Student: How does a binder grip a site that is mostly greasy leucines and valines, with a few charges among them? The target is the toxin CcdB from Myxococcota, and the binder is a nanobody, numbered sequentially.

Target: MAQFDVYKNVRGGKFSLLLDVQTDLLARLATRVVVPMATVKQYGATPISRLNPIFKIQGARYVLVFQELAAIEANGLGEQVGTLAAHRAELVAALDLLLTGI

Starting binder: QVQLVESGGGSVQAGGSLRLSCAASGVTSSIIAMGWFRQAPGKQREFVAAISRLLDRTYYADSVKGRFTITRDNAKNTMYLQMDSLKPEDTAVYYCNAFVVFRGSPAEKYWGQGTQVTVSS

Predicted complex (target, then binder):
């Protein structure tokens, strides 16, 4: 598994996909740091610029909810459904904003 | 939980140096980033520097680039801020913070109590 790979959320619910944001340096841990993802429709709220980017995954538009960044057990990651590594600059910008406030 | 204790503040002449320390204890494996913010009287708290384990990056505010260096000693769970070429405008209370991720919860910021840095002309 690599940073910015996208997985199904085993628990399901509103956040049906998870973005793995953990670096390869920490890849052997039992937990993963993830950003939850919800479809635009299920999210319902207005996405916050820079903090809630939107990407298309398997035909649906997903909001990345960086403010809900959390750790989960590795067994909470289901099937890999894609990667957002090509969008690294935008994802890093969201994490930068979360960490620094600027 | 995570606890942060700052040390190393004090008074120094302009052009001098100080080294701040922030010792972390508790569930320190949950820390994904640590940083320094500062607040001068009558001003808003502002970002100074940060170090991220998540992104393997260091960050500096423009006002301190080239003068301040942030490092982390993982063995001691301690973050340092080396402050060189200090100016009177660096006078502030400096706060250590940690960005912490627990299982099943959104990430939280933890703050130290602050340490005073005073730079006189």
């Amino acid at each position: 598994m690599a940073q910015f790979d996208v997985y199904k959320n085993v628990r399901g619910g509103k956040f049906s996909l998870l973005l793995d944001v953990q670096t390869d340096l920490l890849a052997r841990l039992a937990t993963r740091v993830v950003v939850p993802m919800a479809t635009v429709k299920q999210y319902g709220a207005t996405p916050i610029s820079r903090l809630n980017p939107i990407f298309k995954i398997q035909g649906a538009r997903y909001v990345l909810v960086f403010q809900e960044l959390a750790a989960i057990e590795a067994n909470g990651l289901g099937e890999q459904v894609g990667t957002l590594a090509a969008h690294r600059a935008e994802l890093v910008a969201a994490l930068d904003l979360l960490l620094t406030g600027i | 939980q995570v606890q942060l204790v700052e040390s190393g503040g004090g008074s120094v002449q302009a052009g001098g140096s100080l080294r701040l320390s922030c010792a972390a204890s508790g569930v320190t494996s949950s820390i994904i980033a640590m940083g320094w913010f500062r607040q001068a009287p009558g001003k808003q708290r502002e970002f100074v520097a940060a170090i991220s384990r998540l992104l393997d990056r260091t960050y500096y505010a423009d006002s301190v680039k080239g003068r301040f260096t942030i490092t982390r000693d993982n063995a001691k769970n301690t973050m340092y801020l080396q402050m060189d070429s200090l100016k009177p405008e660096d006078t502030a209370v400096y706060y250590c913070n940690a960005f912490v991720v627990f299982r099943g919860s959104p990430a939280e910021k933890y703050w130290g109590q602050g340490t005073q840095v005073t730079v006189s002309s």

Tutor: It has to cover the hydrophobic surface without stranding those charges. Every structure and binding change here is a computational prediction, not a measurement.

Student: The binder's Ala33 rests on target Leu99, and its Arg53 grazes target Thr23 and Leu26. True or false: A33L+R53P lowers predicted binding.

Tutor: True. Leu33 keeps the same partner, Pro53 has none, and binder Leu54 and Leu55 lose contacts. Proline may distort their loop, CDR2, though either mutation could be responsible.

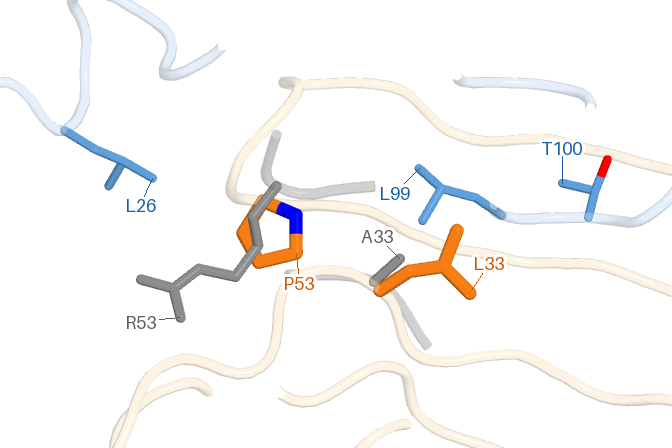
R53P and A33L with target Leu26, Leu99 and Thr100; close-ups show old side chains gray, new ones orange and target residues blue. The close-ups each come from a single predicted structure, whose polar contacts are dashed; the discussion ignores those that don't recur across predictions.

Student: Binder Arg103 lies against target Thr31 and forms a salt bridge with Glu73. Is R53L+R103V tighter or looser than the start?

Tutor: Tighter, by prediction, so it becomes the working design. Leu53 finds no steady partner, and Val103 only brushes target Thr31 and Ala71 through Glu73. The bridge seems dispensable, but the contacts don't explain the gain.

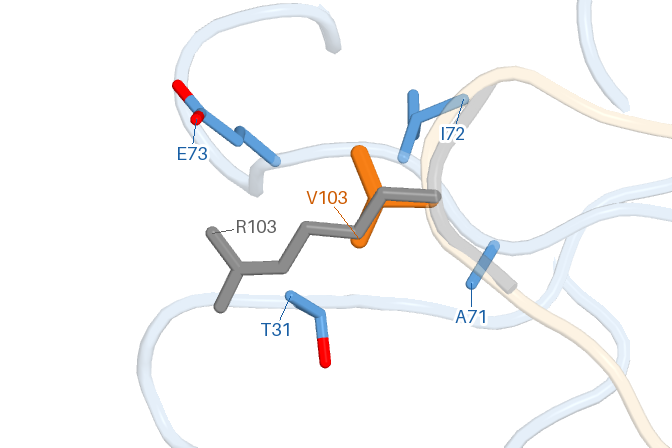
R103V with target Thr31, Ala71, Ile72 and Glu73.

Student: Binder Ser52 just reaches target Leu99, and Val103 has those light contacts. Is S52Y+V103N harmful or helpful?

Tutor: Very harmful, the model suggests. Tyr52 hydrogen-bonds to target Asp96, but binder Tyr59 loses its own bond there, while Asn103 remains loosely engaged. The large ring may crowd its neighbors.

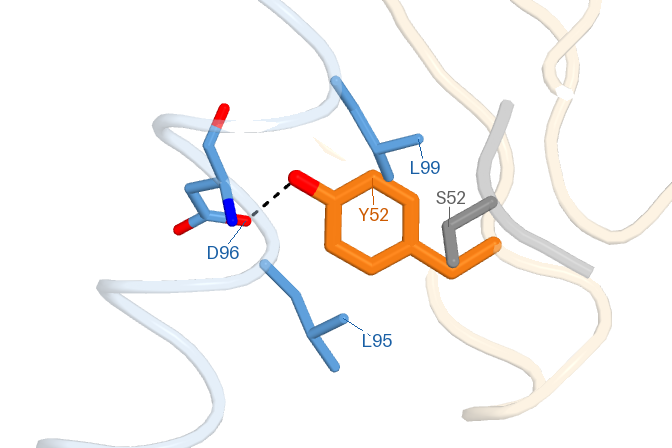
S52Y with target Leu95, Asp96 and Leu99.

Student: Binder Ala33 touches target Leu99, and Arg57 pairs with target Asp96. Does A33F+R57L strengthen the hold?

Tutor: No, predicted binding weakens. Phe33 reaches target Thr100 too, but Leu57 makes no lasting contact. Losing the salt bridge is a plausible cost.

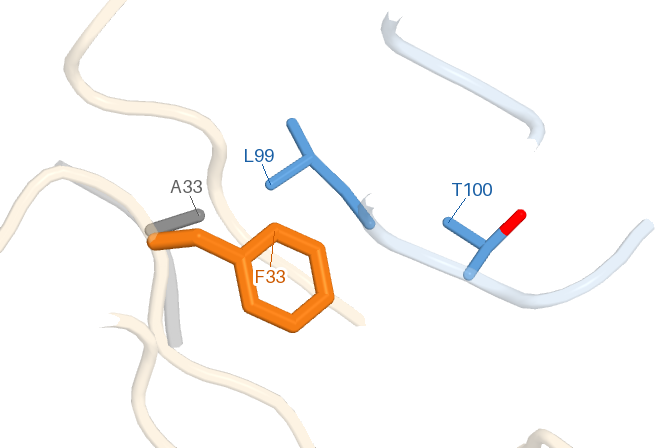
A33F with target Leu99 and Thr100.

Student: Binder Ile32 skims target Val33 and Leu69, while Leu54 sits on target Val21 and Val33. What happens with I32T+L54I?

Tutor: Binding likely falls sharply. Thr32 skims only Val33, and Ile54 trades its partners for target Leu95 and a backbone hydrogen bond to Gln3. Shape may matter here as much as greasiness.

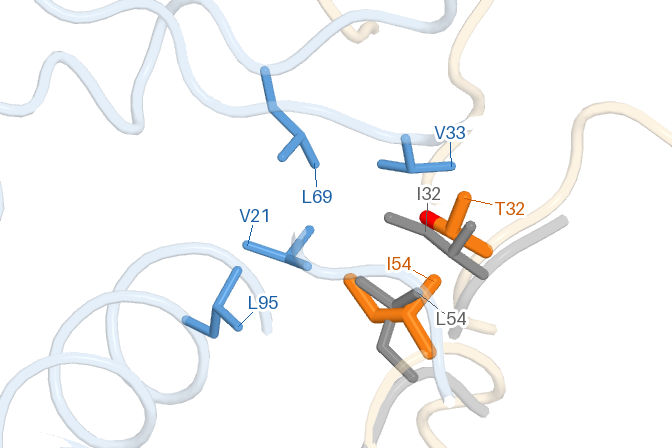
L54I and I32T with target Val21, Val33, Leu69 and Leu95.

Student: Binder Leu53 and Glu108 have no steady partners. True or false: L53R+E108K lowers predicted binding.

Tutor: False; it stays about level, and the working design stands. Arg53 bonds to target Thr23 and Asp24, while Lys108 stays free. That hints that R103V drove the earlier gain.

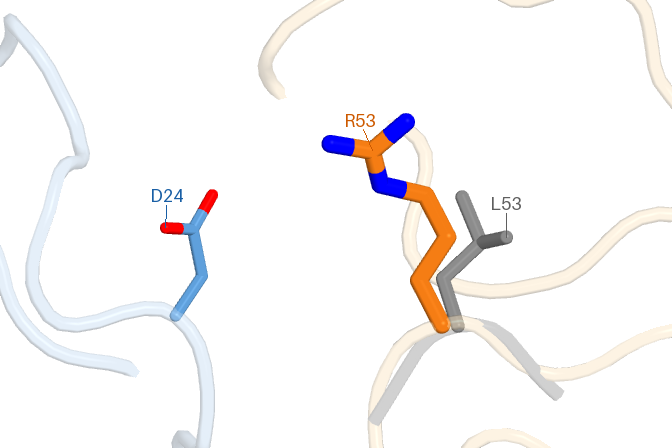
L53R with target Asp24.

Student: Binder Tyr59 hydrogen-bonds to target Asp96 and touches Leu99, and Ala107 pairs backbones with target Leu69. Is Y59K+A107L tighter or looser?

Tutor: Tighter in the model, and both mutations are kept. Lys59 forms a salt bridge with Asp96 and bonds to the backbone of the target's last residue, Ile102. Leu107 settles on target Leu98. Charge pairing and hydrophobic burial could both contribute.

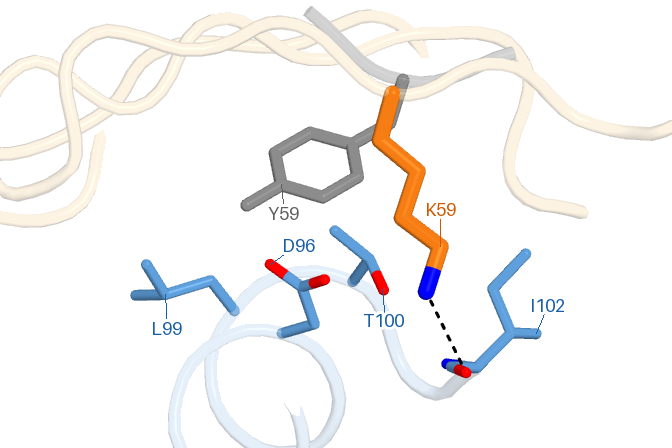
Y59K with target Asp96, Leu99, Thr100 and Ile102.

Student: Binder Ser29 has no steady contact, and Phe99 leans on target Leu99. Is S29F+F99H harmful or helpful?

Tutor: Harmful, the prediction says. Phe29 finds no partner and His99 keeps Leu99, so the contacts offer no explanation.

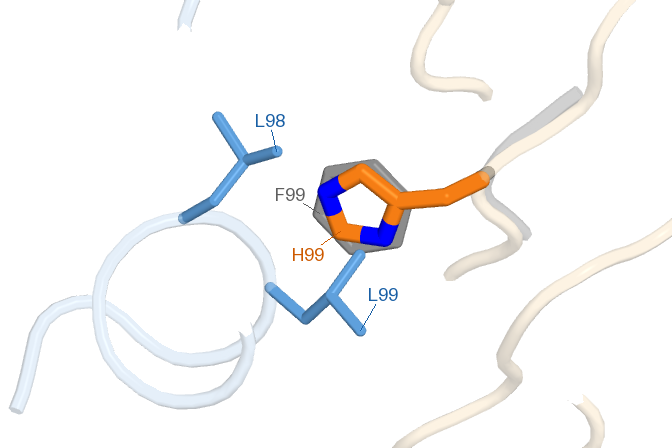
F99H with target Leu98 and Leu99.

Student: Binder Phe99 still leans there, and Ser105 grazes target Ala70. Does F99H+S105E strengthen the hold?

Tutor: No, predicted binding stays roughly put, and neither is kept. Both new residues retain the old contacts. Histidine seems tolerable, casting suspicion on S29F in the previous mutant.

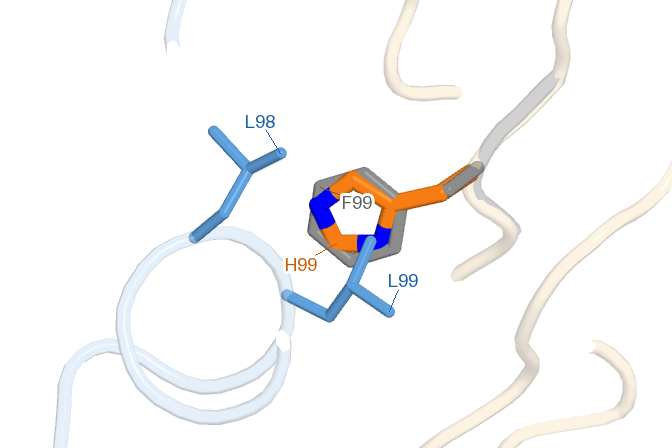
F99H with target Leu98 and Leu99.

Student: Binder Leu54 covers target Val21 and Val33, and Val101 touches target Val33 and Ala71. What happens with L54G+V101T?

Tutor: Binding likely drops a long way. Gly54 bonds to the backbone of target Thr23, and Thr101 to that of Ala71, but both leave Val33. Those bonds probably cannot repay the lost hydrophobic cover.

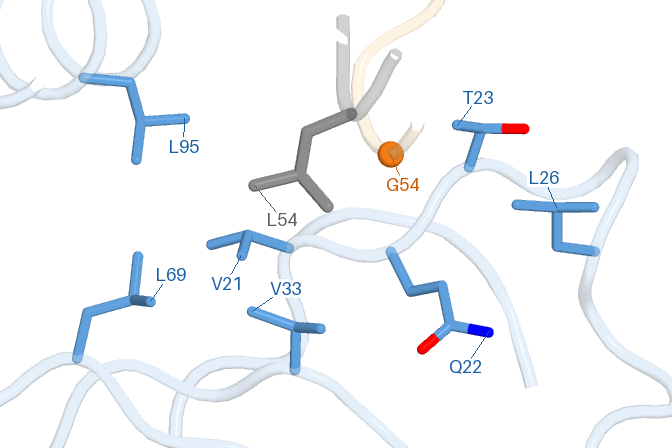
L54G with target Val21, Thr23, Val33 and their neighbors.

Student: Binder Arg57 and Lys59 both pair with target Asp96, and Ser29 is free. True or false: S29E+R57H+K59Y lowers predicted binding.

Tutor: True. Glu29 stays free, His57 scarcely reaches Asp96, and Tyr59 offers it a neutral hydrogen bond. Losing both salt bridges is the likely reason.

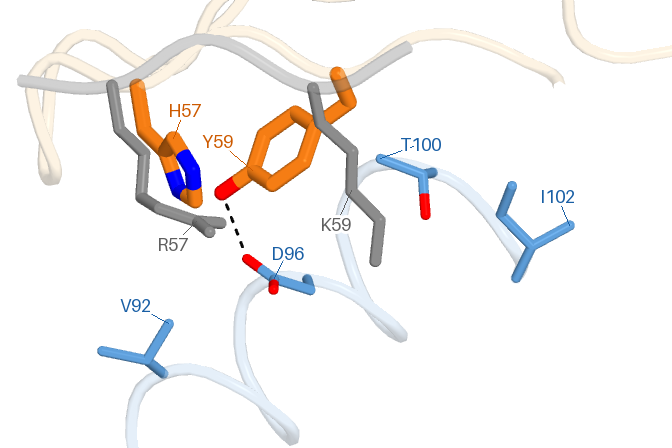
K59Y and R57H with target Val92, Asp96, Thr100 and Ile102.

Student: Binder Arg57 also lies on target Val92, and Val103 now nestles against target Thr31, Ala71 and Ile72. Is R57Y+V103Y tighter or looser?

Tutor: Much looser, as modelled. Tyr57 keeps Val92 but swaps its salt bridge for a hydrogen bond. Tyr103 leaves Ala71 and bonds to target Glu73. Lost charge, added bulk or both may be responsible.

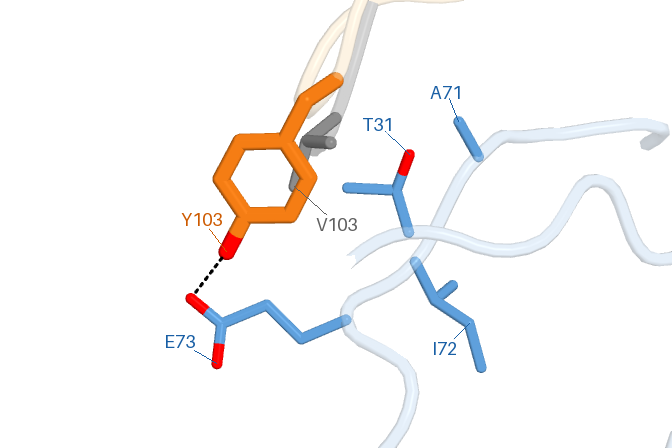
V103Y with target Thr31, Ala71, Ile72 and Glu73.

Student: Binder Phe102 brushes target Ala71, and Pro106 has no steady partner. Is F102N+P106L harmful or helpful?

Tutor: Neither, going by the prediction, so the working design stays. Asn102 still brushes Ala71, and Leu106 meets target Glu68. These positions look peripheral.

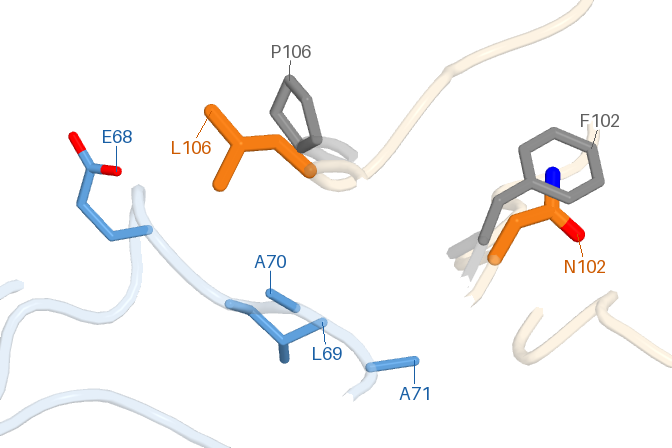
P106L and F102N with target Glu68, Leu69, Ala70 and Ala71.

Student: Binder Phe99 touches target Leu99, Val103 holds its patch, and Leu107 covers target Leu98. Does F99W+V103I+L107Q strengthen the hold?

Tutor: No, computed binding weakens. Trp99 adds target Leu69 and Leu98, but Ile103 loses Ile72, and Gln107 leaves Leu98 for the backbone of target Gln67. The bigger ring may not offset those losses.

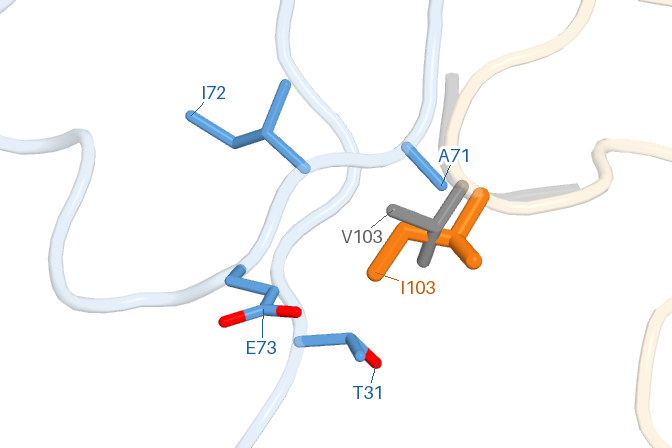
V103I with target Thr31, Ala71, Ile72 and Glu73.

Student: Binder Ser52 grazes target Leu99, Phe99 leans on it, and Val100 has no steady contact. What happens with S52T+F99H+V100T?

Tutor: Binding likely rises, and all three join the working design. His99 now hydrogen-bonds to the backbone of Leu99, which binder Leu107 also reaches. Thr52 lightly touches target Asp96, Leu99 and Thr100, while the binder's own Thr100 stays free. F99H brought no gain in earlier pairings, so its companions may help position it.

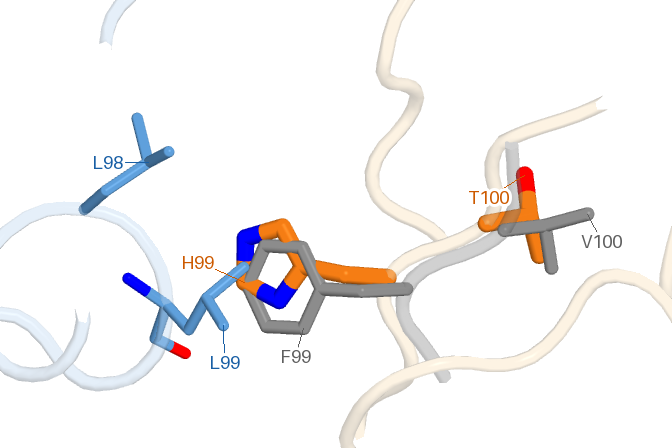
F99H and V100T with target Leu98 and Leu99.

Student: Binder Lys59 holds target Asp96 and Ile102, and Leu107 covers target Leu98 and Leu99. True or false: K59Y+L107I lowers predicted binding.

Tutor: True, substantially. Tyr59 loses the salt bridge and Ile102. Ile107 trades Leu99 for target Leu69, while binder Val101 and Val103 shed contacts. Their loop, CDR3, may be shifting, compounding the lost charge.

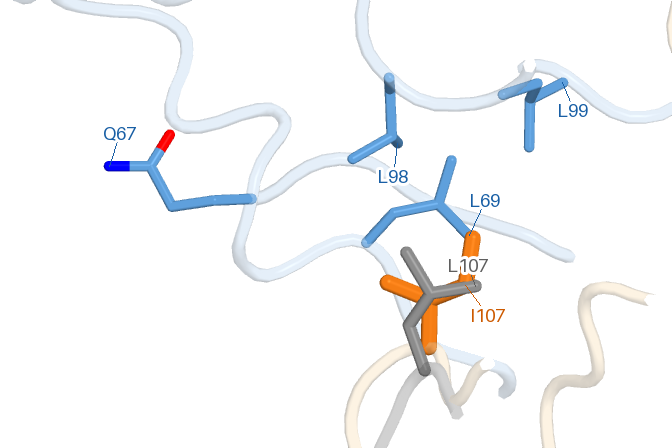
L107I with target Gln67, Leu69, Leu98 and Leu99.

Student: Binder Ala33 rests on target Leu99, and Leu55 on target Val92 and Leu95. Is A33L+L55E tighter or looser?

Tutor: Far looser, by prediction. Leu33 adds no partner. Glu55 leaves its hydrophobic seat for a salt bridge with target Arg88, and binder Arg57 ends up near that same positive charge. Lost packing and repulsion may both hurt.

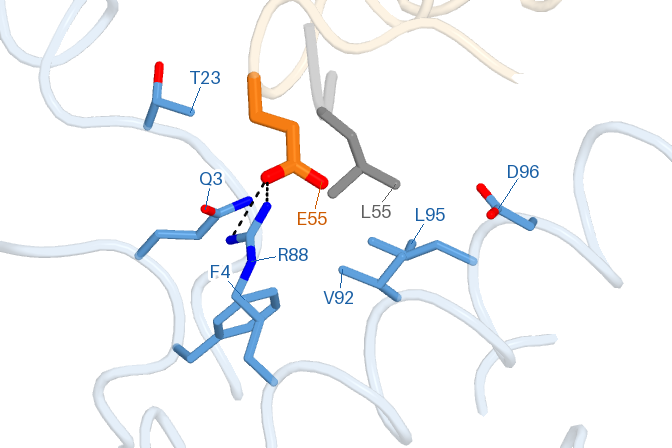
L55E with target Arg88, Val92, Leu95 and their neighbors.

Student: Which design comes out best overall?

Tutor: The one carrying S52T+R53L+Y59K+F99H+V100T+R103V+A107L, predicted to bind far better than the start, with a confidently modelled interface.

Final binder: QVQLVESGGGSVQAGGSLRLSCAASGVTSSIIAMGWFRQAPGKQREFVAAITLLLDRTKYADSVKGRFTITRDNAKNTMYLQMDSLKPEDTAVYYCNAHTVFVGSPLEKYWGQGTQVTVSS

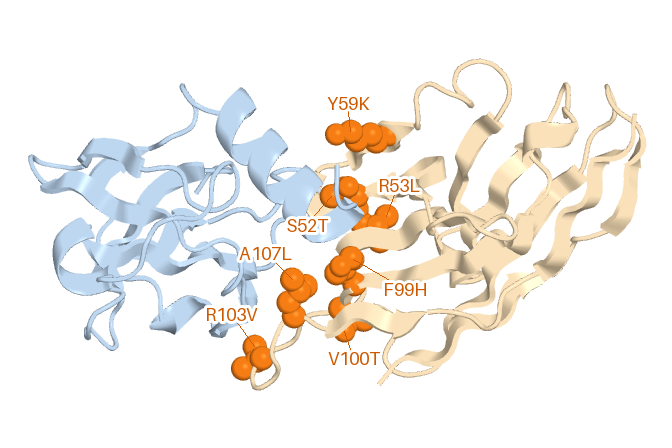
The final complex, with the target pale blue, the binder pale orange and side chains that differ from the start as orange spheres.

Student: So what does this target want?

Tutor: The predictions favor hydrophobic cover anchored by positive charge. In CDR2, Leu54 covers target Val21 and Val33, Leu55 covers Val92 and Leu95, and Arg57 and Lys59 pair with target Asp96. In CDR3, compact valines at 101 and 103 lie along the target's strand around Ala71, while His99 and Leu107 engage its helix at Leu98 and Leu99. Framework Phe47 covers target Thr100 and Ile102.

The predictions disfavor bulk at binder positions 33 and 52, neutral replacements at 57 and 59, and trading hydrophobic packing for polar bonds. Even swapping leucine for isoleucine at 54 or 107 looks risky. Because mutations come in groups, each single-position preference remains an inference.